# Designing a minibinder for a DUF488 family protein

The target is a DUF488 family protein from Bacillota.

Target sequence: MDLRIGRVYRDEPAPPGAYRVLVDRLWPRGIRKEDAPWDAWWKDLTPSDALRRWYHQDPEGRWDGFRRRYREELDALGDEVTAPALAACRRYGTVVLLTAARNPDRSHVPVLRQWLIERLGEAAGA

Starting binder sequence: MSKKEELRKEVLELIKELRKELGNSSKHIVAIYNIAEKIANSPYVSERILKNILQVLGDLKANPANAYEVLDMLLGIAEDFEKEKAAQ

Folding the sequences together gives this model.
């Protein structure tokens, strides 16, 4: 299982057969729906509007809290929301989490990646 | 009026609408207005850049909670604009 983070616009090519997934709340600029370079859009796994509004009031001071609260939101999601994403991760050897964020390391995406890794490990351990 | 001038007018009108609806409610929103307006008023702006600005301003109009992501995308558009301008 290889779970990568990539940028929508300028990125190293995904390996052949990789499953590419948009993990942003918003559709990336300048990409037509028919030209989208991803196989799925996991919009329901992105941070809530309320969390985003809270974070935006002070991004420099609220970064640690944002990561913690976003992790709590992911933990609270029901299986009907999360199961399709976990099933895709088990089915494909490589999954690329795509974001338009200019700095993916300073976004929600690393939190989502780590959460997925942990959930996939839990299922394997059952 | 050319296609580019039509797009420029649409961008500027949308900024005017957003200022009326949202005011100066956050520094992110004010930054969005200022950056978008500066680029749209440039004689060097392309149709591609104007279309991208319209898209992200539309996301702000749809939901002001999008302001941080819209600003991030707009900063990317500004980088694209500077590259296109330098290539002219």
């Amino acid at each position: 299982m290889d779970l990568r983070i990539g940028r929508v616009y300028r990125d190293e090519p995904a390996p052949p057969g990789a499953y590419r997934v948009l993990v942003d709340r918003l559709w990336p600029r300048g990409i037509r729906k028919e030209d989208a370079p991803w196989d799925a859009w996991w919009k329901d796994l992105t941070p809530s509007d309320a969390l985003r509004r809270w974070y935006h009031q002070d991004p420099e001071g609220r970064w640690d809290g944002f990561r913690r609260r976003y992790r709590e939101e992911l933990d609270a999601l029901g299986d009907e929301v999360t199961a399709p994403a976990l099933a895709a991760c088990r089915r494909y050897g490589t999954v690329v989490l795509l974001t338009a964020a200019r700095n993916p390391d300073r976004s929600h995406v690393p939190v989502l990646r780590q959460w997925l890794i942990e959930r996939l490990g839990e299922a394997a351990g059952a | 009026m050319s296609k580019k001038e039509e797009l420029r007018k649409e961008v500027l009108e949308l900024i005017k609408e957003l200022r009326k609806e949202l005011g100066n409610s956050s520094k992110h929103i004010v930054a969005i207005y200022n950056i978008a307006e500066k680029i749209a008023n440039s004689p060097y702006v392309s149709e591609r850049i104007l279309k991208n600005i319209l898209q992200v301003l539309g996301d702000l109009k749809a939901n002001p909670a999008n302001a941080y992501e819209v600003l991030d995308m707009l900063l990317g558009i500004a980088e694209d604009f500077e590259k296109e301008k330098a290539a002219q």

Every structure and outcome described here is a computational prediction, not a measurement.

## 1. Binder position 63

Changing asparagine 63 to aspartate leaves predicted affinity about the same. This loop residue trades a hydrogen bond to target Asp49 for a salt bridge with target Arg53, but its new negative charge lies close to Asp49. Attraction and repulsion may cancel, and the starting design stays.

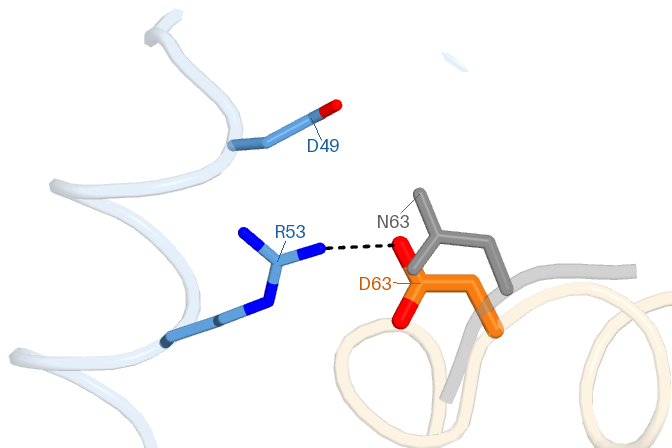
Asparagine 63 to aspartate, with the old side chain gray, the new one orange, and target Asp49 and Arg53 blue. The close-ups each come from a single predicted structure, whose polar contacts are dashed; the text goes by what most predictions agree on, which may be fewer bonds.

## 2. Binder positions 59 and 69

This variant changes aspartate 59 to glutamate and glutamate 69 to lysine, and the predicted effect is strongly negative. Originally, binder Asp59 in helix 3 rests against target Leu26, while Glu69 in helix 4 pairs with target Arg52. The variant cannot be placed reliably and is dropped. Repulsion between lysine and arginine is plausible, although neither change is tested alone.

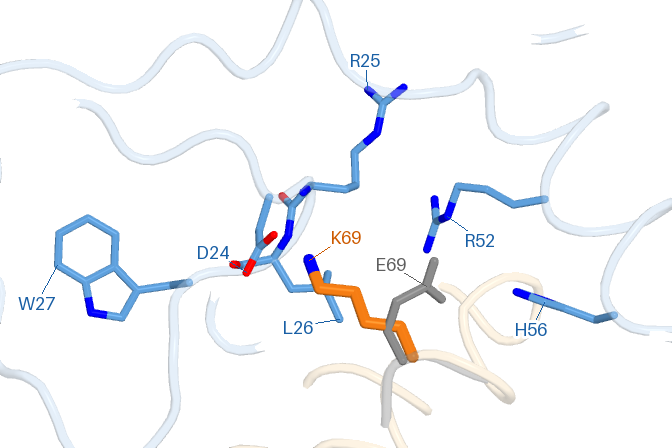
Glutamate 69 to lysine, overlaid on the earlier pose near target Leu26, Arg52 and His56.

## 3. Binder position 52

Predicted affinity increases on changing asparagine 52 to aspartate. From helix 3, the neutral amide only grazes target Arg29 and Gly30, whereas aspartate lies against Arg29 and forms a salt bridge with it. The side chains are similar in size, so charge probably explains the gain. This becomes the best design so far.

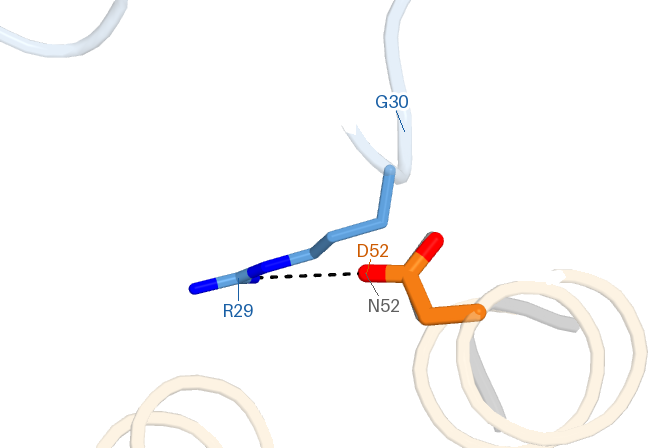
Asparagine 52 to aspartate, beside target Arg29 and Gly30.

## 4. Binder positions 59 and 63

With aspartate 59 changed to tyrosine and asparagine 63 to aspartate, the design is more likely to bind, by the model. Binder Tyr59 keeps the contact with target Leu26 and hydrogen-bonds to the backbone of target Trp27, as binder Gln55 ceases to do so. Position 63 exchanges hydrogen bonds to target Asp49 and Arg53 for a salt bridge with Arg53 and a like charge near Asp49.

Since Asp63 alone makes little difference in variant 1, tyrosine is the likelier contributor, perhaps because its ring suits a leucine neighbor. Both changes are carried forward.

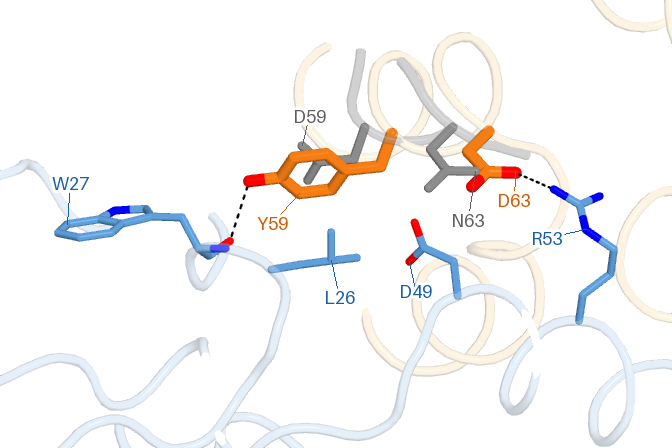
Aspartate 59 to tyrosine and asparagine 63 to aspartate, with target Leu26, Trp27, Asp49 and Arg53.

## 5. Binder position 76

The predicted effect of changing glycine 76 to aspartate is roughly neutral. In helix 4, the glycine backbone hydrogen-bonds to target Arg29. Aspartate instead forms salt bridges with target Arg7 and Arg29 and touches Arg102, which loses its salt bridge to binder Asp72. Gains and losses appear to balance, and glycine is retained.

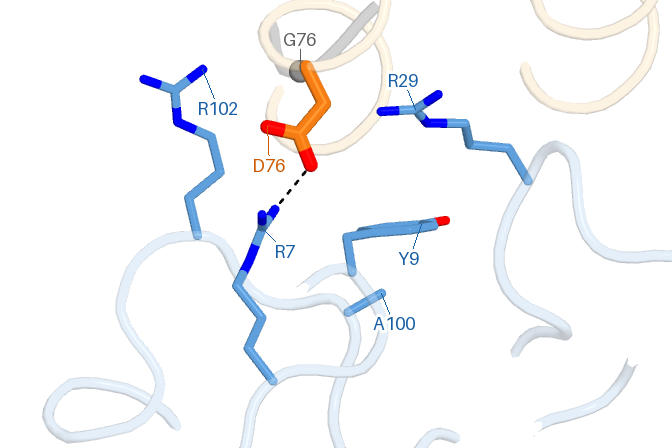
Glycine 76 to aspartate, among target Arg7, Arg29 and Arg102.

## 6. Binder position 72

Changing aspartate 72 to glutamine sharply decreases predicted affinity. This helix 4 aspartate holds target Arg102 through a salt bridge, close packing and a hydrogen bond to the arginine's backbone. Glutamine makes only faint contact, suggesting that the site needs the charge, the shorter reach, or both. Asp72 stays.

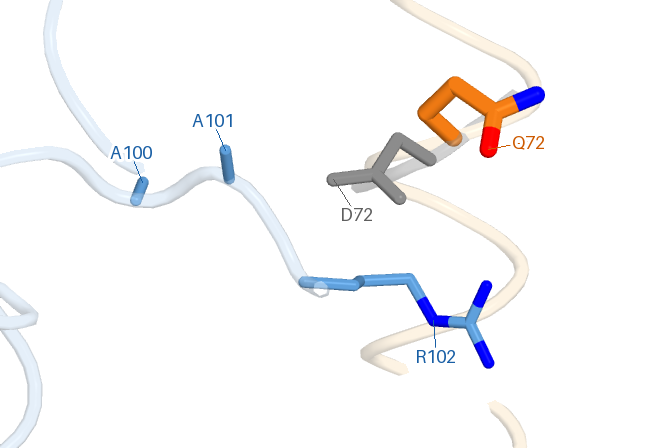
Aspartate 72 to glutamine, beside target Ala100, Ala101 and Arg102.

## 7. Binder positions 52 and 80

Here the changes are aspartate 52 to asparagine and aspartate 80 to glutamine. By the model, the variant is far less likely to bind than the best design so far. Both aspartates form salt bridges with target Arg29, from helices 3 and 4 respectively. Afterward, binder Asn52 scarcely reaches it, Gln80 offers a hydrogen bond, and Val56 loses contact. Removing negative charge around this arginine probably causes the loss, in keeping with variant 3. Neither change is kept.

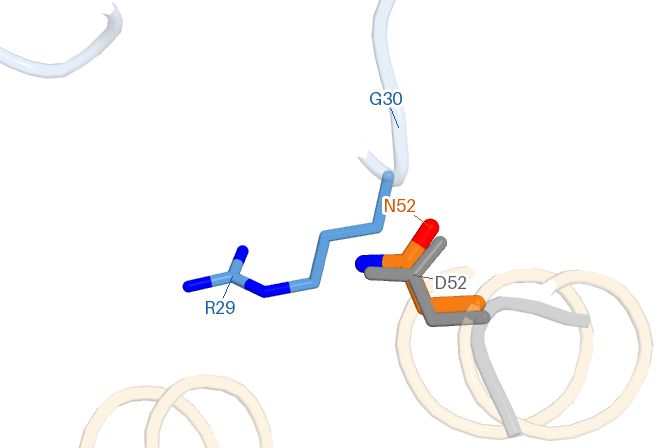
Aspartate 52 to asparagine, near target Arg29 and Gly30.

## 8. Binder position 69

Changing glutamate 69 to methionine has a negative predicted effect. Methionine lies against target Leu26 and Arg52 but gives up glutamate's salt bridge to Arg52 and hydrogen bond to target His56. Binder Ala65 and Tyr68 also lose their contacts with His56. Nonpolar packing seems a poor substitute for this polar network, and Glu69 remains.

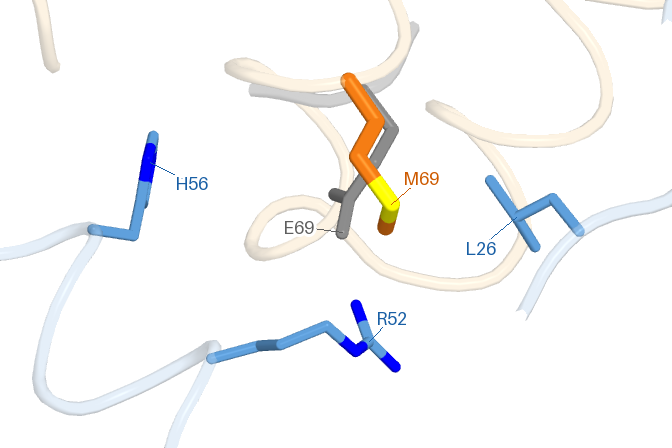
Glutamate 69 to methionine, with target Leu26, Arg52 and His56.

## 9. Binder position 76

On changing glycine 76 to valine, predicted affinity decreases greatly. Valine touches target Arg102, but the backbone hydrogen bond to target Arg29 disappears. Aspartate is tolerated here, so the site can hold a side chain. Valine's branched, nonpolar group may crowd the arginines without offering salt bridges in return. The change is discarded.

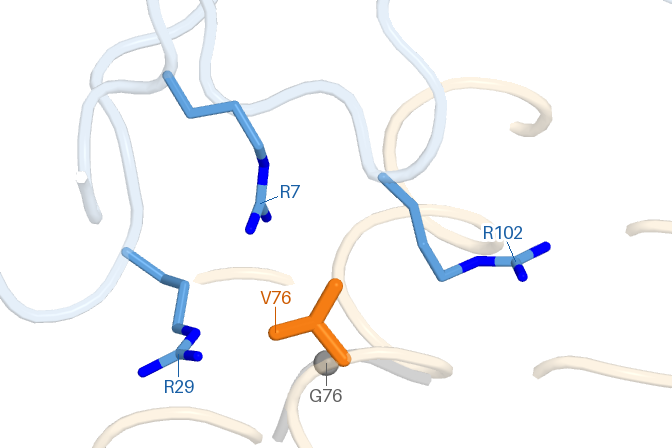
Glycine 76 to valine, among target Arg7, Arg29 and Arg102.

## 10. Binder position 65

After a change of alanine 65 to serine, the design is about as likely to bind, by the model. Either residue, early in helix 4, touches target Arg53 and hydrogen-bonds through its backbone to target His56. The hydroxyl gains no evident partner, and added packing elsewhere brings no clear benefit. The best design so far is unchanged.

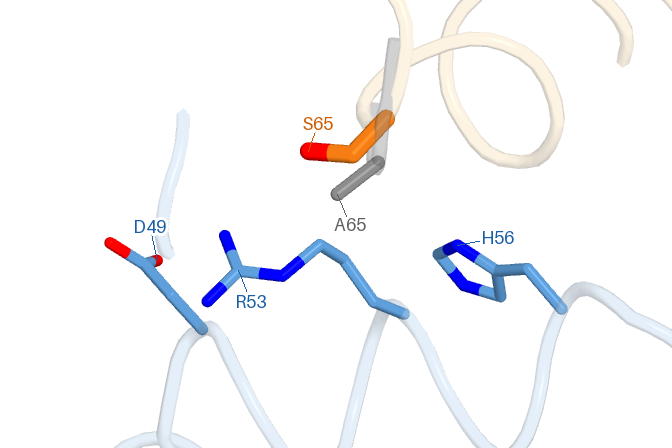
Alanine 65 to serine, near target Asp49, Arg53 and His56.

## 11. Binder positions 65 and 74

This variant changes alanine 65 to leucine and leucine 74 to methionine, and the predicted effect is positive. Binder Leu65 spreads across target Asp49, Arg52 and Arg53, although the backbone hydrogen bond to target His56 is lost, as is binder Asp63's salt bridge to Arg53. Position 74, also in helix 4, has no lasting target contact before or after.

Broader packing along the target helix may explain the gain, but an indirect contribution from Met74 cannot be excluded. Both changes enter the best design so far.

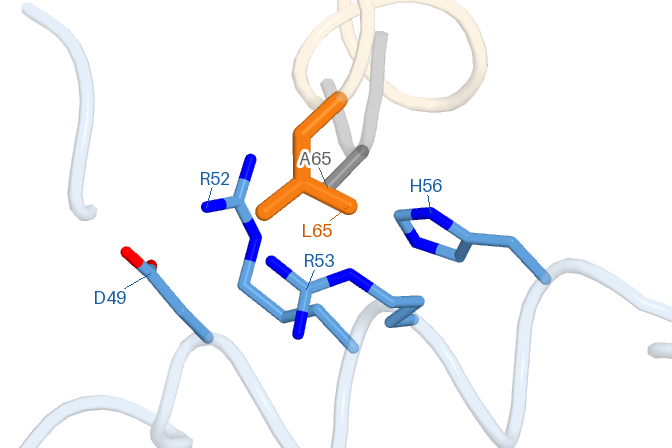
Alanine 65 to leucine, with target Asp49, Arg52, Arg53 and His56.

## 12. Binder position 52

Changing aspartate 52 to phenylalanine makes the design much less likely to bind, by the model. The ring rests on target Arg29 and Gly30 but cannot form the salt bridge, and binder Val56 loses its contact with Arg29. Charge again appears to matter more here than contact alone, and Asp52 is retained.

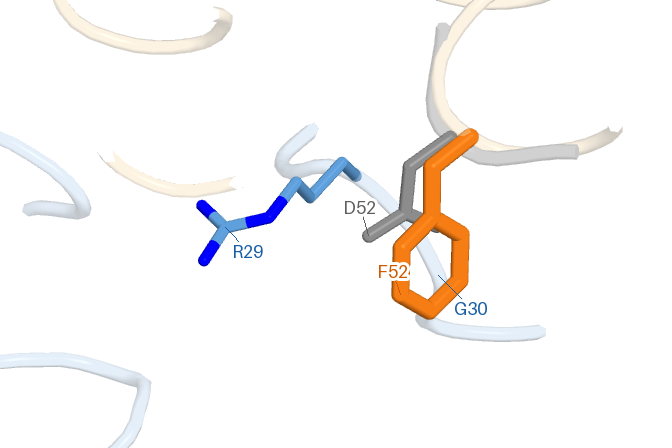
Aspartate 52 to phenylalanine, beside target Arg29 and Gly30.

## 13. Binder positions 65 and 83

Changing leucine 65 to phenylalanine together with lysine 83 to arginine decreases predicted affinity. Binder Phe65 still touches target Arg53 but loses Asp49 and Arg52. Its backbone bond to target His56 returns, as does binder Asp63's salt bridge to Arg53. Neither residue at position 83, in helix 4, consistently meets the target. The rigid ring may fit less well than leucine, though the two effects are not separated. Both changes are dropped.

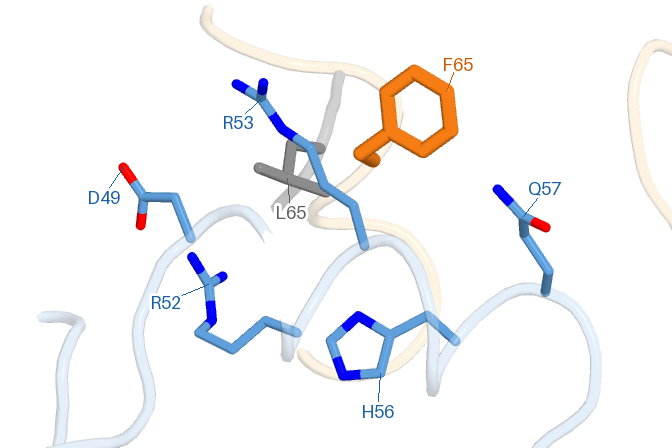
Leucine 65 to phenylalanine, with target Asp49, Arg52, Arg53 and His56.

## 14. Binder positions 52 and 68

For aspartate 52 to lysine combined with tyrosine 68 to glutamine, the predicted effect is strongly negative. Beforehand, binder Asp52 pairs with target Arg29, and Tyr68 in helix 4 lies against target Tyr55, His56 and Pro59. No dependable bound arrangement emerges afterward, so charge repulsion and lost aromatic packing are only possible explanations. The variant is set aside.

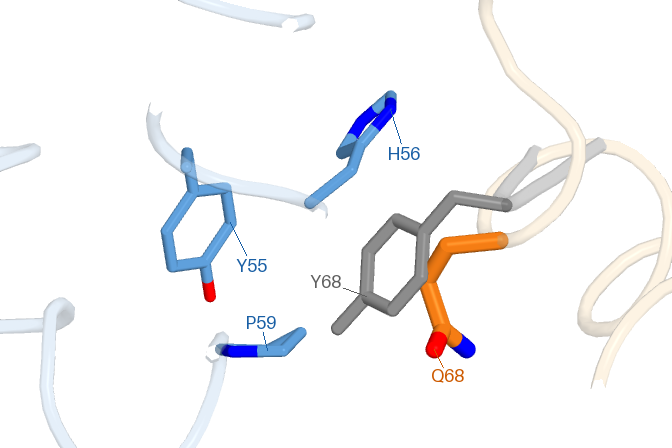
Tyrosine 68 to glutamine, overlaid on the earlier pose beside target Tyr55, His56 and Pro59.

## 15. Binder positions 69 and 72

With glutamate 69 changed to aspartate and aspartate 72 to methionine, predicted affinity decreases steeply. The original acids pair with target Arg52 and Arg102 respectively, but the variant's placement is too uncertain to assign contacts. Losing Asp72 is a plausible cause, given variant 6, and the shorter acid at 69 may also fall short of its partner. Neither change is adopted.

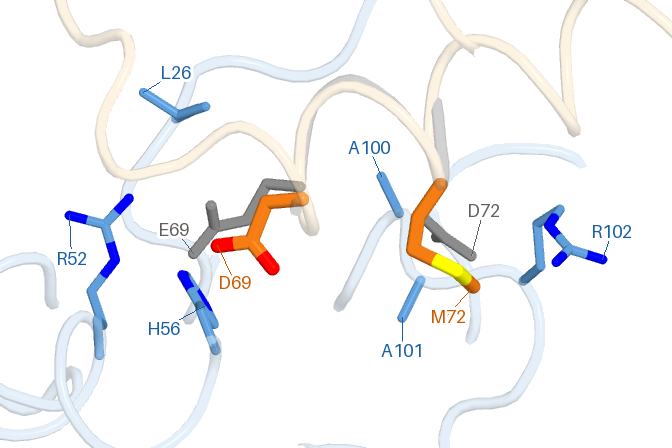
Glutamate 69 to aspartate and aspartate 72 to methionine, overlaid on the earlier pose near target Arg52, His56 and Arg102.

## 16. Binder position 28

Changing histidine 28 to methionine leaves predicted affinity essentially level. Both side chains, in helix 2, merely brush target His56, which suggests a peripheral position. A new contact between binder Glu69 and target Leu26 brings no clear advantage, and His28 stays.

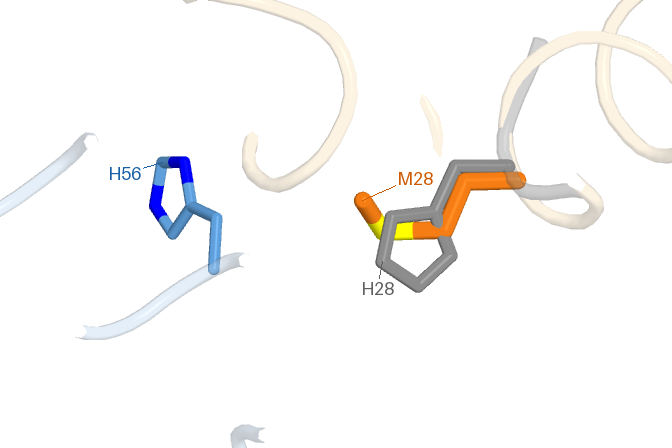
Histidine 28 to methionine, near target His56.

## What the target wants from a binder

The best design overall is variant 11, which by the model is far more likely to bind than the start. It carries asparagine 52 to aspartate, aspartate 59 to tyrosine, asparagine 63 to aspartate, alanine 65 to leucine and leucine 74 to methionine.

Final binder sequence: MSKKEELRKEVLELIKELRKELGNSSKHIVAIYNIAEKIANSPYVSERILKDILQVLGYLKADPLNAYEVLDMMLGIAEDFEKEKAAQ

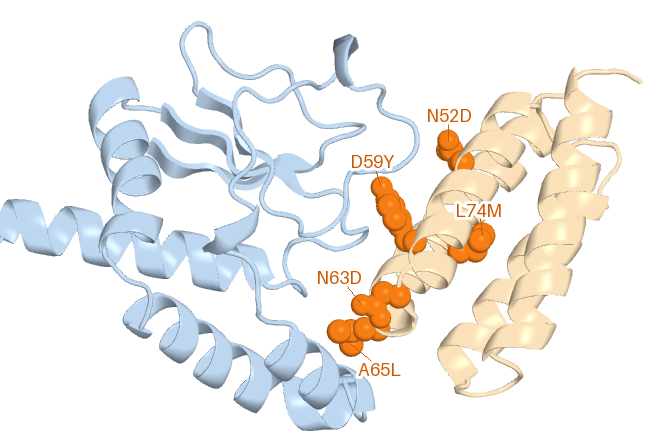
The final complex, with the target pale blue, the binder pale orange and side chains that differ from the start as orange spheres.

The predictions favor acidic side chains on helices 3 and 4 that meet the target's arginines: binder Asp52 and Asp80 for Arg29, Glu69 for Arg52, and Asp72 and Glu79 for Arg102. Single changes support this at positions 52, 69 and 72, while the case for 79 and 80 rests mainly on modelled contacts.

Around these charges, the favored design sets binder Tyr59 and Met73 against target Leu26, Leu65 along the helix bearing target Arg52, and Tyr68 against target Tyr55, His56 and Pro59. Binder Gln55 hydrogen-bonds to the target backbone at Pro28 and Gly30. Position 76 accepts glycine or aspartate, but valine fares poorly.

Above all, the predictions disfavor neutralizing or reversing the acids at 52, 69 and 72, even where a hydrophobic replacement still touches the target.